# Fitting an antibody to the helical face of a Roadblock/LAMTOR2 domain

This site sets oily side chains among charged and polar ones, so a binder must cover the hydrophobic patches without leaving the neighbouring groups short of partners. It is a mostly helical surface on a Roadblock/LAMTOR2 domain-containing protein from Nitrososphaeria, and the binder is an antibody Fv. All structures and binding effects here come from computation, not measurement.

Target sequence: MVKEGLNYKEIYEFILGIDKKIRFVGIINDLGRLVYGGMRPGIMSLESETESIKMYMEFALISKLHTDFDPKLGEVLYSMTVRKKVKMLSFPITDHIIRLSLEKDADHEKIIKNVLSFLKPLDPDRYDDI

Starting antibody: VH: QVQLQQSDAELVKPGASVKISCKASGYSFTLLAIHWVKQKPEQGLEWIGYINLDKIRTKYNEKFKGKATLTADKSSSTAYMQLNSLTSEDSAVYFCKMYPFSYWGQGTTLTVSS VL: DIVMTQSQKFMSTSLGNRVSVTCKASQNVNQLLAWFQQKPGQSPKTLIYSASNRASGVPDRFTGSGSGTDFTLTINNVQSEDLAEYFCQQSYDARLTFGGGTKLEIK

Predicted starting complex, target first:
């Protein structure tokens, strides 16, 4: 018997445990659906549920469009959006996306390095050579 | 319930080969790797390599290149480690362990004896 | 390769005491450090992941601390069932390396 959420749960817990300033960890499938994750317990979301769903779908579309340039530029390793209130990171992994929301004063360079190291055995085609 | 079930203990002669299995159950094979680890009696743990079960891609400790070969069968959710040209130095307990979260198999004892 | 060193191979303590097991990495491994417990004849059991996070089902008397190169597993209120070997593992490099282990004796 296979439980779809168990691998996702371990990924969520590991990544959330990297730094206390990580606000949110989410695993998004290739259809733009959040299949596992959420806010760190005790942290309130800055957006509504409806707004979150829209953001996941928009990001999934953008990520698919970025693959058009993979033959010339190589695959995306991660992306970062810095906003006045939060920092956001996205890591493609196989046919999923791991998305993080960080406090604006988080050490994103440390967090990125830890996440990349964690992803190497999980998606070696993308991450093994970095 | 999540489990890694390894094949039974082996008693083999020097120069032979053995293939140890590790069957994963209770998990999706997406986003999963299996690490293999050697433990000799009264000694520490030594990493052999890993295999990604979805992409069937491997990485080895240099000490075990030529000694160990990692394979997998995605349809049966089973990883395999073949050990070649066995000597008494290969006598150990071999574990598989799941990645990303560390669940360990029960171990497979290999005894290489004349 | 990243060398993990546990300088104390044996430690002895009494029930109810606090004990600390140390682990040093040969280079910065950030927080990508796990602690395992192994009882005689058994497979390892994960206690701590990401340096300080307890695995599910692990008593809160086990705590992990440290980052970078110096890590500590602390066992508060030692119980008789804590008789085991404890070792650290880095996963900063996917080529895992382990500490040599620390055997905890109770008495």

Antibody residues carry VH or VL and are numbered sequentially along each chain; unprefixed residues are the target's. Each variant is built on, and compared with, the best design so far, called the parent.

## The heavy and light loops along the helices

Is the variant with methionine in place of VH Phe101 and tyrosine in place of VL Asn30 predicted to bind worse than the starting design? No, better. VH Phe101 touches only Glu10, whereas the flexible methionine also reaches Leu6 and Asn7. The tyrosine trades a hydrogen bond to Asn114 for packing against both Lys113 and Asn114. Broader coverage may explain the gain, and both changes are carried forward.

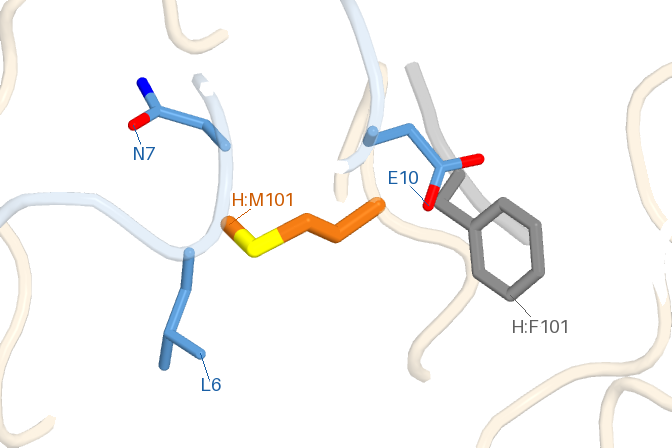
Methionine (orange) in place of VH Phe101 (gray), beside the target's Leu6, Asn7 and Glu10 (blue). Each close-up shows one of several predicted models, with close polar atoms joined by dashes; the description keeps to bonds found in a majority of the models.

What would you expect from asparagine in place of both VH Leu32 and VL Gln31, with phenylalanine in place of VL Tyr92? Probably weaker binding. The new VH Asn32 rests against Asn7, and VL Phe92 still meets Ser117. However, the shorter VL Asn31 loses glutamine's hydrogen bond to the Gly17 backbone and its contact with Ile18. The hold on Pro121 also rearranges, so the cause is uncertain. The parent stays.

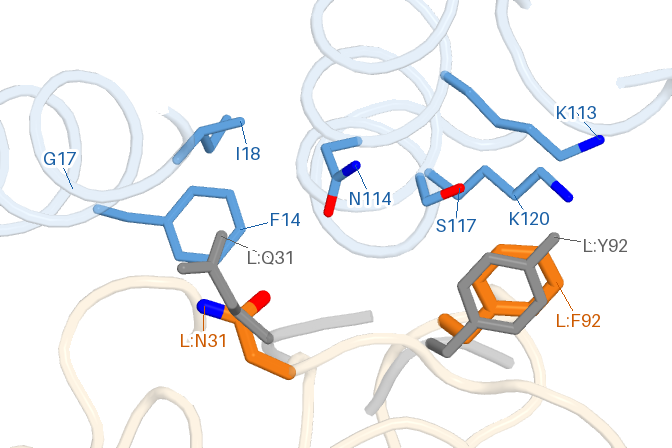
Asparagine in place of VL Gln31 and phenylalanine in place of VL Tyr92, near Gly17, Ile18 and Ser117.

How does the variant with tyrosine in place of VH Leu31, glutamate in place of VL Gln31 and phenylalanine in place of VL Tyr92 fare? It is predicted to fare better. The tyrosine keeps leucine's contacts with Tyr8, Ile11 and Ile93 and extends to Thr94 and His96. It also hydrogen-bonds to His96 and the backbones of Ile93 and Asp95, suiting a hydrophobic patch with a polar rim.

The glutamate leaves Gly17 and Ile18 to hydrogen-bond with Asn114 and lie against Lys110, whose charge complements its own. VL Phe92 adds a backbone hydrogen bond to Ser117. All three changes enter the parent, though their individual shares are unknown.

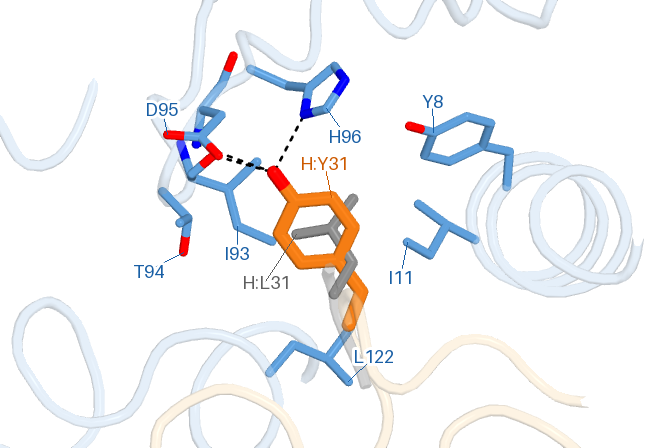
Tyrosine in place of VH Leu31, among Tyr8, Ile11, Ile93, Thr94, Asp95 and His96.

Might aspartate in place of VH Tyr31, lysine in place of VH Arg57 and leucine in place of VL Phe92 bind more poorly? Yes, far poorer binding is expected. The lysine preserves the salt bridge to Asp125, but the leucine stops packing against Ser117. Aspartate, short and charged, retains only Thr94 of the tyrosine's partners. Uncovering that hydrophobic patch is probably costly.

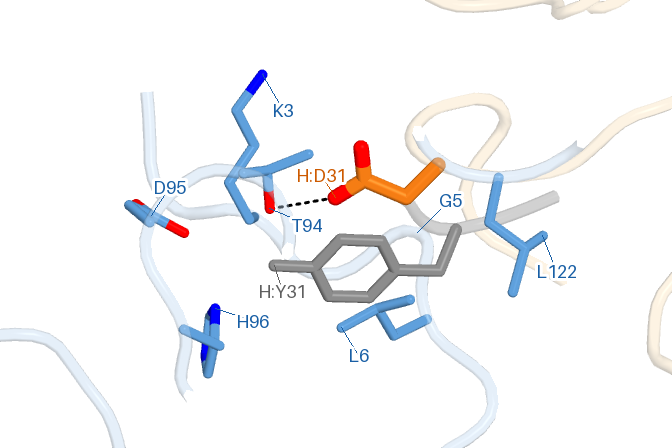
Aspartate in place of VH Tyr31, near Thr94, Asp95 and His96.

## The acidic tail and the ends of the helices

Would ordering serine in place of VH Gly26, aspartate in place of VH Asn52 and tyrosine in place of VH Lys59 give me a better binder? No, a much worse one by prediction, with no reliable binding pose. In the parent, VH Asn52 hydrogen-bonds to the backbones of Pro121 and Leu122, and VH Lys59 pairs with Asp128. Aspartate cannot donate such bonds, and both changes make the antibody more negative beside an acidic stretch, a plausible mismatch.

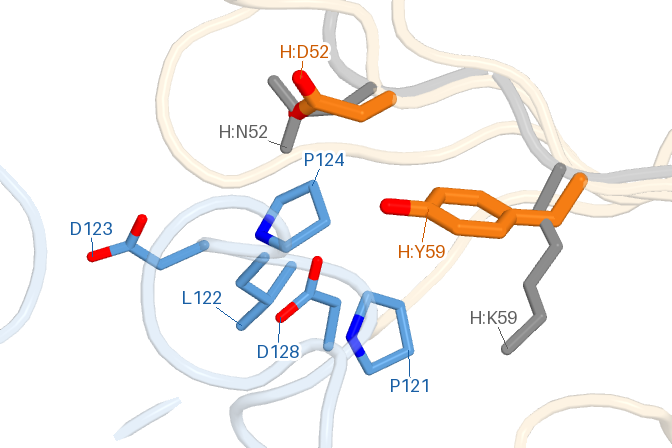
Aspartate in place of VH Asn52 and tyrosine in place of VH Lys59, near Pro121, Leu122 and Asp128.

What do valine in place of VH Ser28 and serine in place of VH Tyr99 do to predicted affinity? They lower it sharply, and the antibody finds no convincing placement. VH Ser28 ordinarily touches Glu4 and bonds through its backbone to Asn7. VH Tyr99 lies against Phe118, Pro121 and Leu122 and hydrogen-bonds to the Phe118 backbone. Serine is probably too small to take over that role.

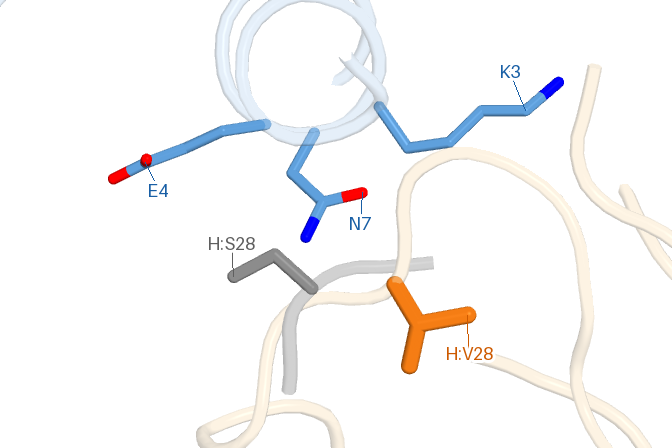
Valine in place of VH Ser28, laid onto the parent's pose near Lys3, Glu4 and Asn7.

## Around the rim

Is the variant with aspartate in place of VH Gly26, phenylalanine in place of VL Tyr49 and leucine in place of VL Phe92 worse in the model? Yes, far worse. VL Phe49 keeps Phe14 and adds Glu13, but the leucine loses the bond to Ser117 and only grazes it. The aspartate finds no lasting partner, and nearby VH Ser28 and VH Thr30 release Asn7. Replacing a flexible glycine may disturb this loop.

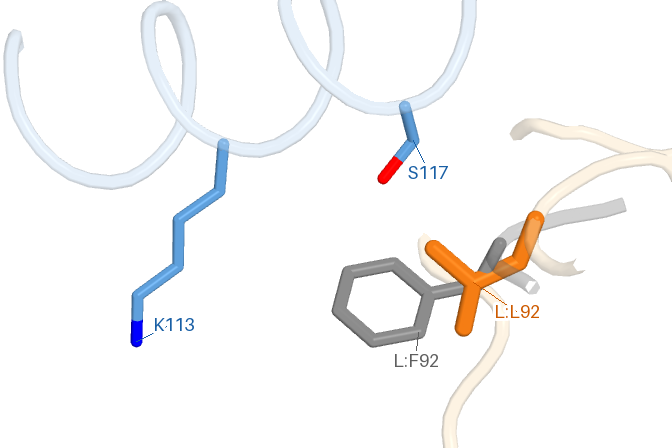
Leucine in place of VL Phe92, near Lys113 and Ser117.

What would you expect from tyrosine in place of VH Lys59, leucine in place of VL Glu31 and alanine in place of VL Leu32? Probably much weaker binding. The Asp128 salt bridge passes to VH Arg57. The new VL Leu31 touches Ile18 but gives up Lys110 and the bonds to Asn114, while alanine is too short to cover Phe14 and Ser117. Farther off, VH Tyr31 loses bonds to the target backbone.

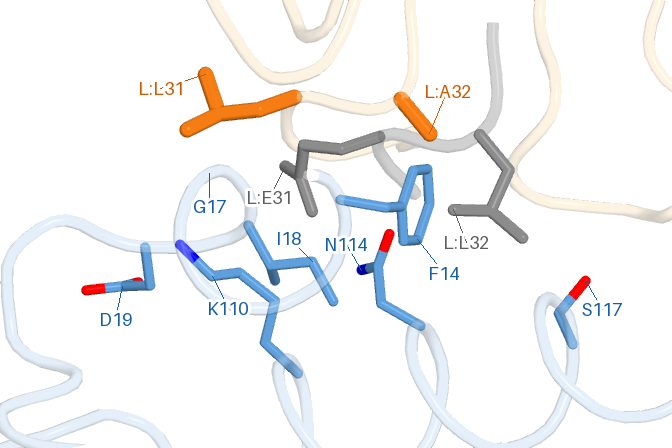
Leucine in place of VL Glu31 and alanine in place of VL Leu32, near Phe14, Ile18, Lys110 and Asn114.

How does the variant with leucine in place of VH Gly26 and asparagine in place of VH Thr30 fare? Far worse, the model predicts. The leucine makes no steady contact, and the asparagine bonds to the Glu4 backbone where threonine's backbone held Asn7. VH Tyr31 comes away from Tyr8 and Ile11, suggesting that the whole loop shifts.

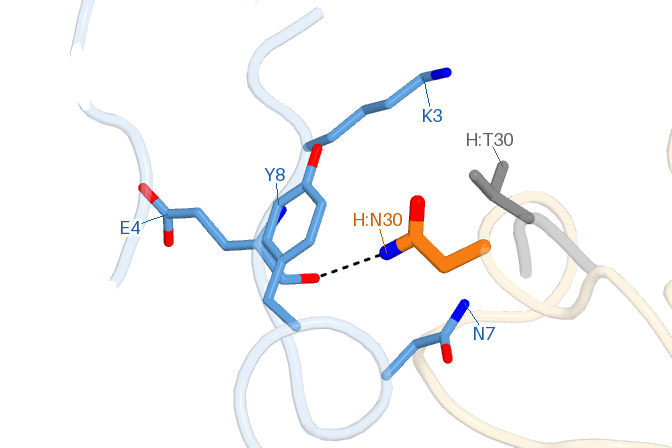
Asparagine in place of VH Thr30, near Glu4, Asn7 and Tyr8.

Might asparagine in place of VH Thr30, glutamine in place of VH Tyr50 and tyrosine in place of VL Glu31 bind more poorly? Yes, much poorer binding is expected. This time the asparagine has no stable partner, and VH Tyr31 again leaves Tyr8 and Ile11. Glutamine touches Pro124 but forfeits the ring's packing on Pro121 and its bond to Asp128. The new VL Tyr31 merely brushes Phe14, abandoning Lys110 and Asn114.

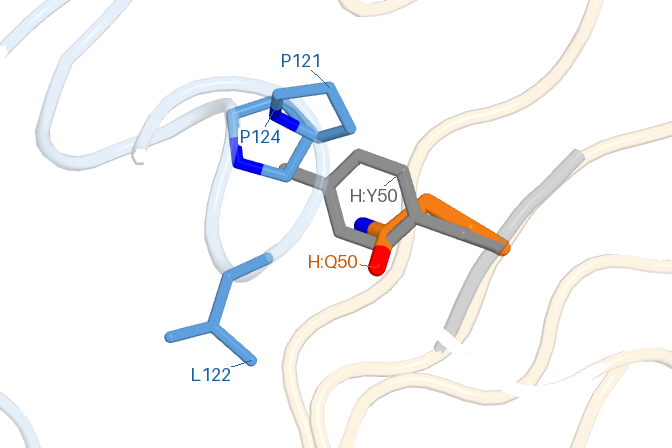
Glutamine in place of VH Tyr50, with the parent laid onto the new pose, near Pro121, Leu122 and Pro124.

Would ordering arginine in place of VL Tyr30 and tyrosine in place of VL Leu32 give me a better binder? No, the prediction is far worse, with no dependable pose. Arginine would bring positive charge to where VL Tyr30 rests on Lys110 and Lys113. Tyrosine may be too bulky for the leucine's space among Phe14, Asn114 and Ser117.

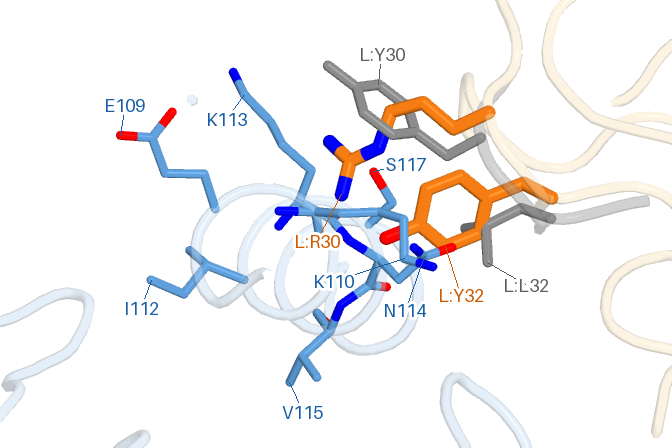
Arginine in place of VL Tyr30 and tyrosine in place of VL Leu32, laid onto the parent's pose near Lys110, Lys113 and Asn114.

## The central hydrophobic surface and its neighbours

What do methionine in place of both VH Leu32 and VH Tyr99, and leucine in place of VL Tyr49, do to predicted affinity? They lower it greatly, leaving the pose unresolved. VH Leu32 contributes little direct contact, but the tyrosines cover Phe118, Pro121, Leu122 and Phe14. Their replacements are hydrophobic yet lack a flat ring, and methionine cannot donate the bond to the Phe118 backbone.

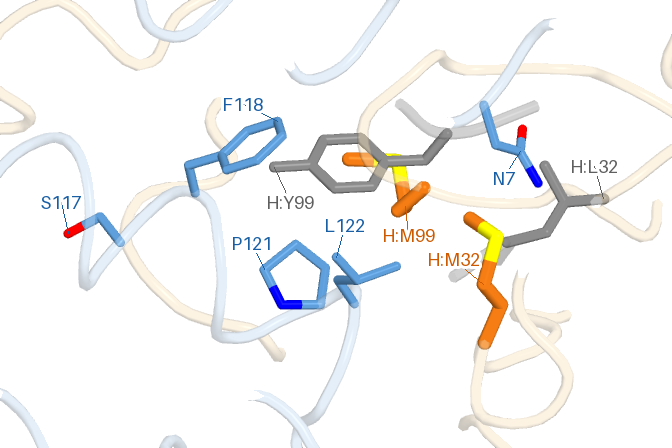
Methionine in place of VH Tyr99 and VH Leu32, near Asn7, Phe118, Pro121 and Leu122.

Is the variant with threonine in place of VH Tyr99 and aspartate in place of VL Tyr49 predicted to be worse? Yes, by a wide margin, and no trustworthy complex emerges. Threonine has a hydroxyl but probably lacks the reach to span Phe118 and Pro121. Aspartate would put a charge against Phe14, near the acidic Glu13.

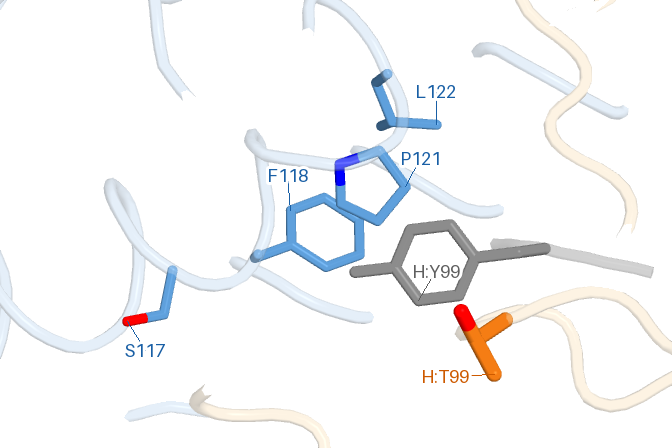
Threonine in place of VH Tyr99, laid onto the parent's pose near Phe118, Pro121 and Leu122.

What would you expect from arginine in place of both VH Gly26 and VL Ser50? Probably a large drop in binding. Both original residues sit at the fringe, and neither arginine gains a firm partner, the VL one only skimming Glu13. VH Tyr31 loses Tyr8 and its bond to Asp95, so the harm may be indirect.

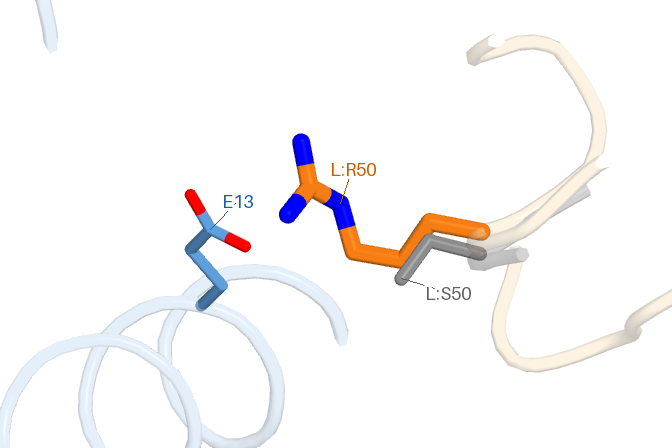
Arginine in place of VL Ser50, with the parent laid onto the new pose, near Glu13.

How does the variant with histidine in place of VH Tyr99 and aspartate in place of VL Glu31 fare? Far worse by prediction, with no settled pose. Histidine keeps a ring and aspartate keeps the charge, but both are shorter. They may fall short of the Phe118 backbone and Asn114, respectively.

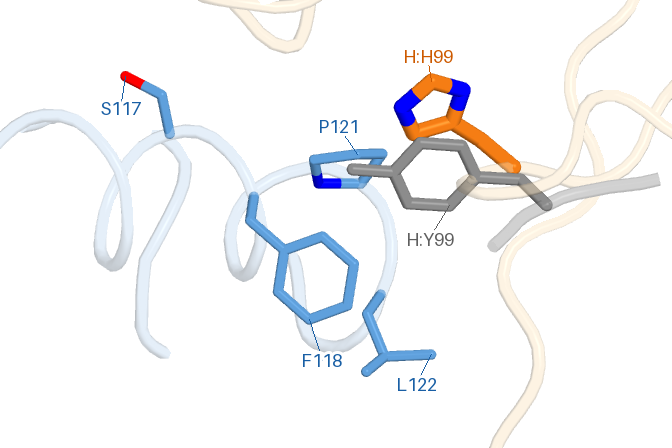
Histidine in place of VH Tyr99, near Phe118, Pro121 and Leu122.

## The patch between Tyr8 and His96

Might leucine in place of VH Tyr31 and glutamine in place of VL Glu31 bind more poorly? Yes, poorer binding is expected from restoring these starting residues. Leucine covers Tyr8, Ile11 and Ile93 but makes none of tyrosine's hydrogen bonds. Glutamine loses Lys110, keeping only its backbone bond to Asn114, and VH Lys55 loses its salt bridges. At least one of the two parent residues evidently matters.

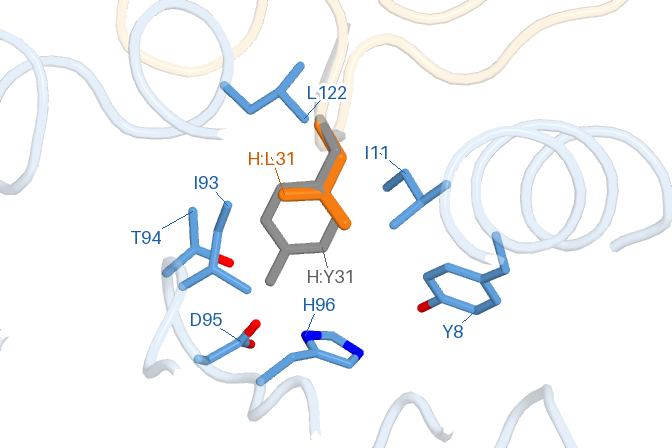
Leucine in place of VH Tyr31, near Tyr8, Ile11, Ile93 and His96.

Would ordering phenylalanine in place of VH Tyr31, isoleucine in place of VH Pro100 and tryptophan in place of VL Ala94 give me a better binder? No, a far worse one is predicted. Phenylalanine keeps tyrosine's packing but, lacking the hydroxyl, loses its hydrogen bonds. Isoleucine leaves Phe118 and Leu122 for Phe14, and tryptophan scarcely reaches Lys120, which alanine packs against. Any of these could contribute.

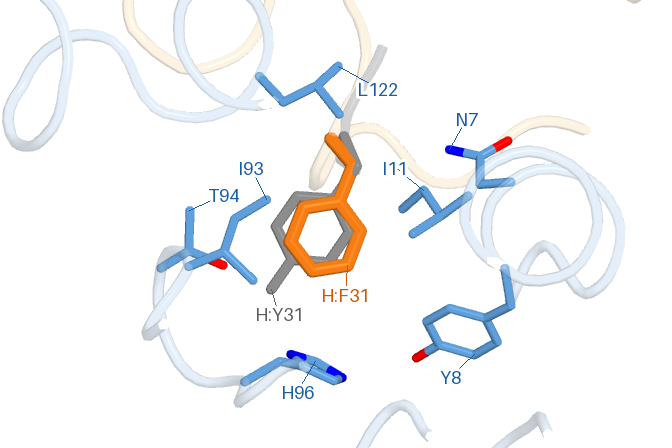
Phenylalanine in place of VH Tyr31, among Tyr8, Ile11, Ile93 and His96.

## The interface as a whole

The best design is the third variant, carrying VH Tyr31, VH Met101, VL Tyr30, VL Glu31 and VL Phe92. It has a confidently modelled interface and is predicted to bind far better than the starting antibody.

Final antibody: VH: QVQLQQSDAELVKPGASVKISCKASGYSFTYLAIHWVKQKPEQGLEWIGYINLDKIRTKYNEKFKGKATLTADKSSSTAYMQLNSLTSEDSAVYFCKMYPMSYWGQGTTLTVSS VL: DIVMTQSQKFMSTSLGNRVSVTCKASQNVYELLAWFQQKPGQSPKTLIYSASNRASGVPDRFTGSGSGTDFTLTINNVQSEDLAEYFCQQSFDARLTFGGGTKLEIK

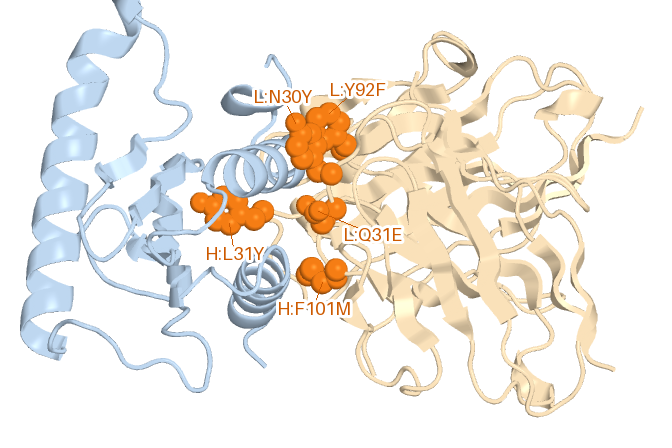
The final complex, with the target pale blue, the antibody pale orange and side chains that differ from the start as orange spheres.

What does this target want from a binder? Changes were always combined, so each position's role is an inference. The predictions favor tyrosines that both pack and hydrogen-bond: VH Tyr31 between Tyr8 and His96, and VH Tyr99 against Phe118, Pro121 and Leu122. Flexible VH Met101 suits Asn7 and Glu10. The acidic tail favors positive VH Lys55, VH Arg57 and VH Lys59, with VH Tyr50 and VH Asn52 as hydrogen-bond donors.

On the light chain, the predictions favor VL Tyr30 against the lysines, VL Glu31 reaching Lys110 and Asn114, medium-sized VL Leu32 beside Phe14, and an aromatic ring at VL position 92. They argue against shortening the anchoring side chains, placing like charges together, adding bulk at the fringe, and replacing VH Gly26, VH Thr30 or VH Pro100, which may hold their loops in shape.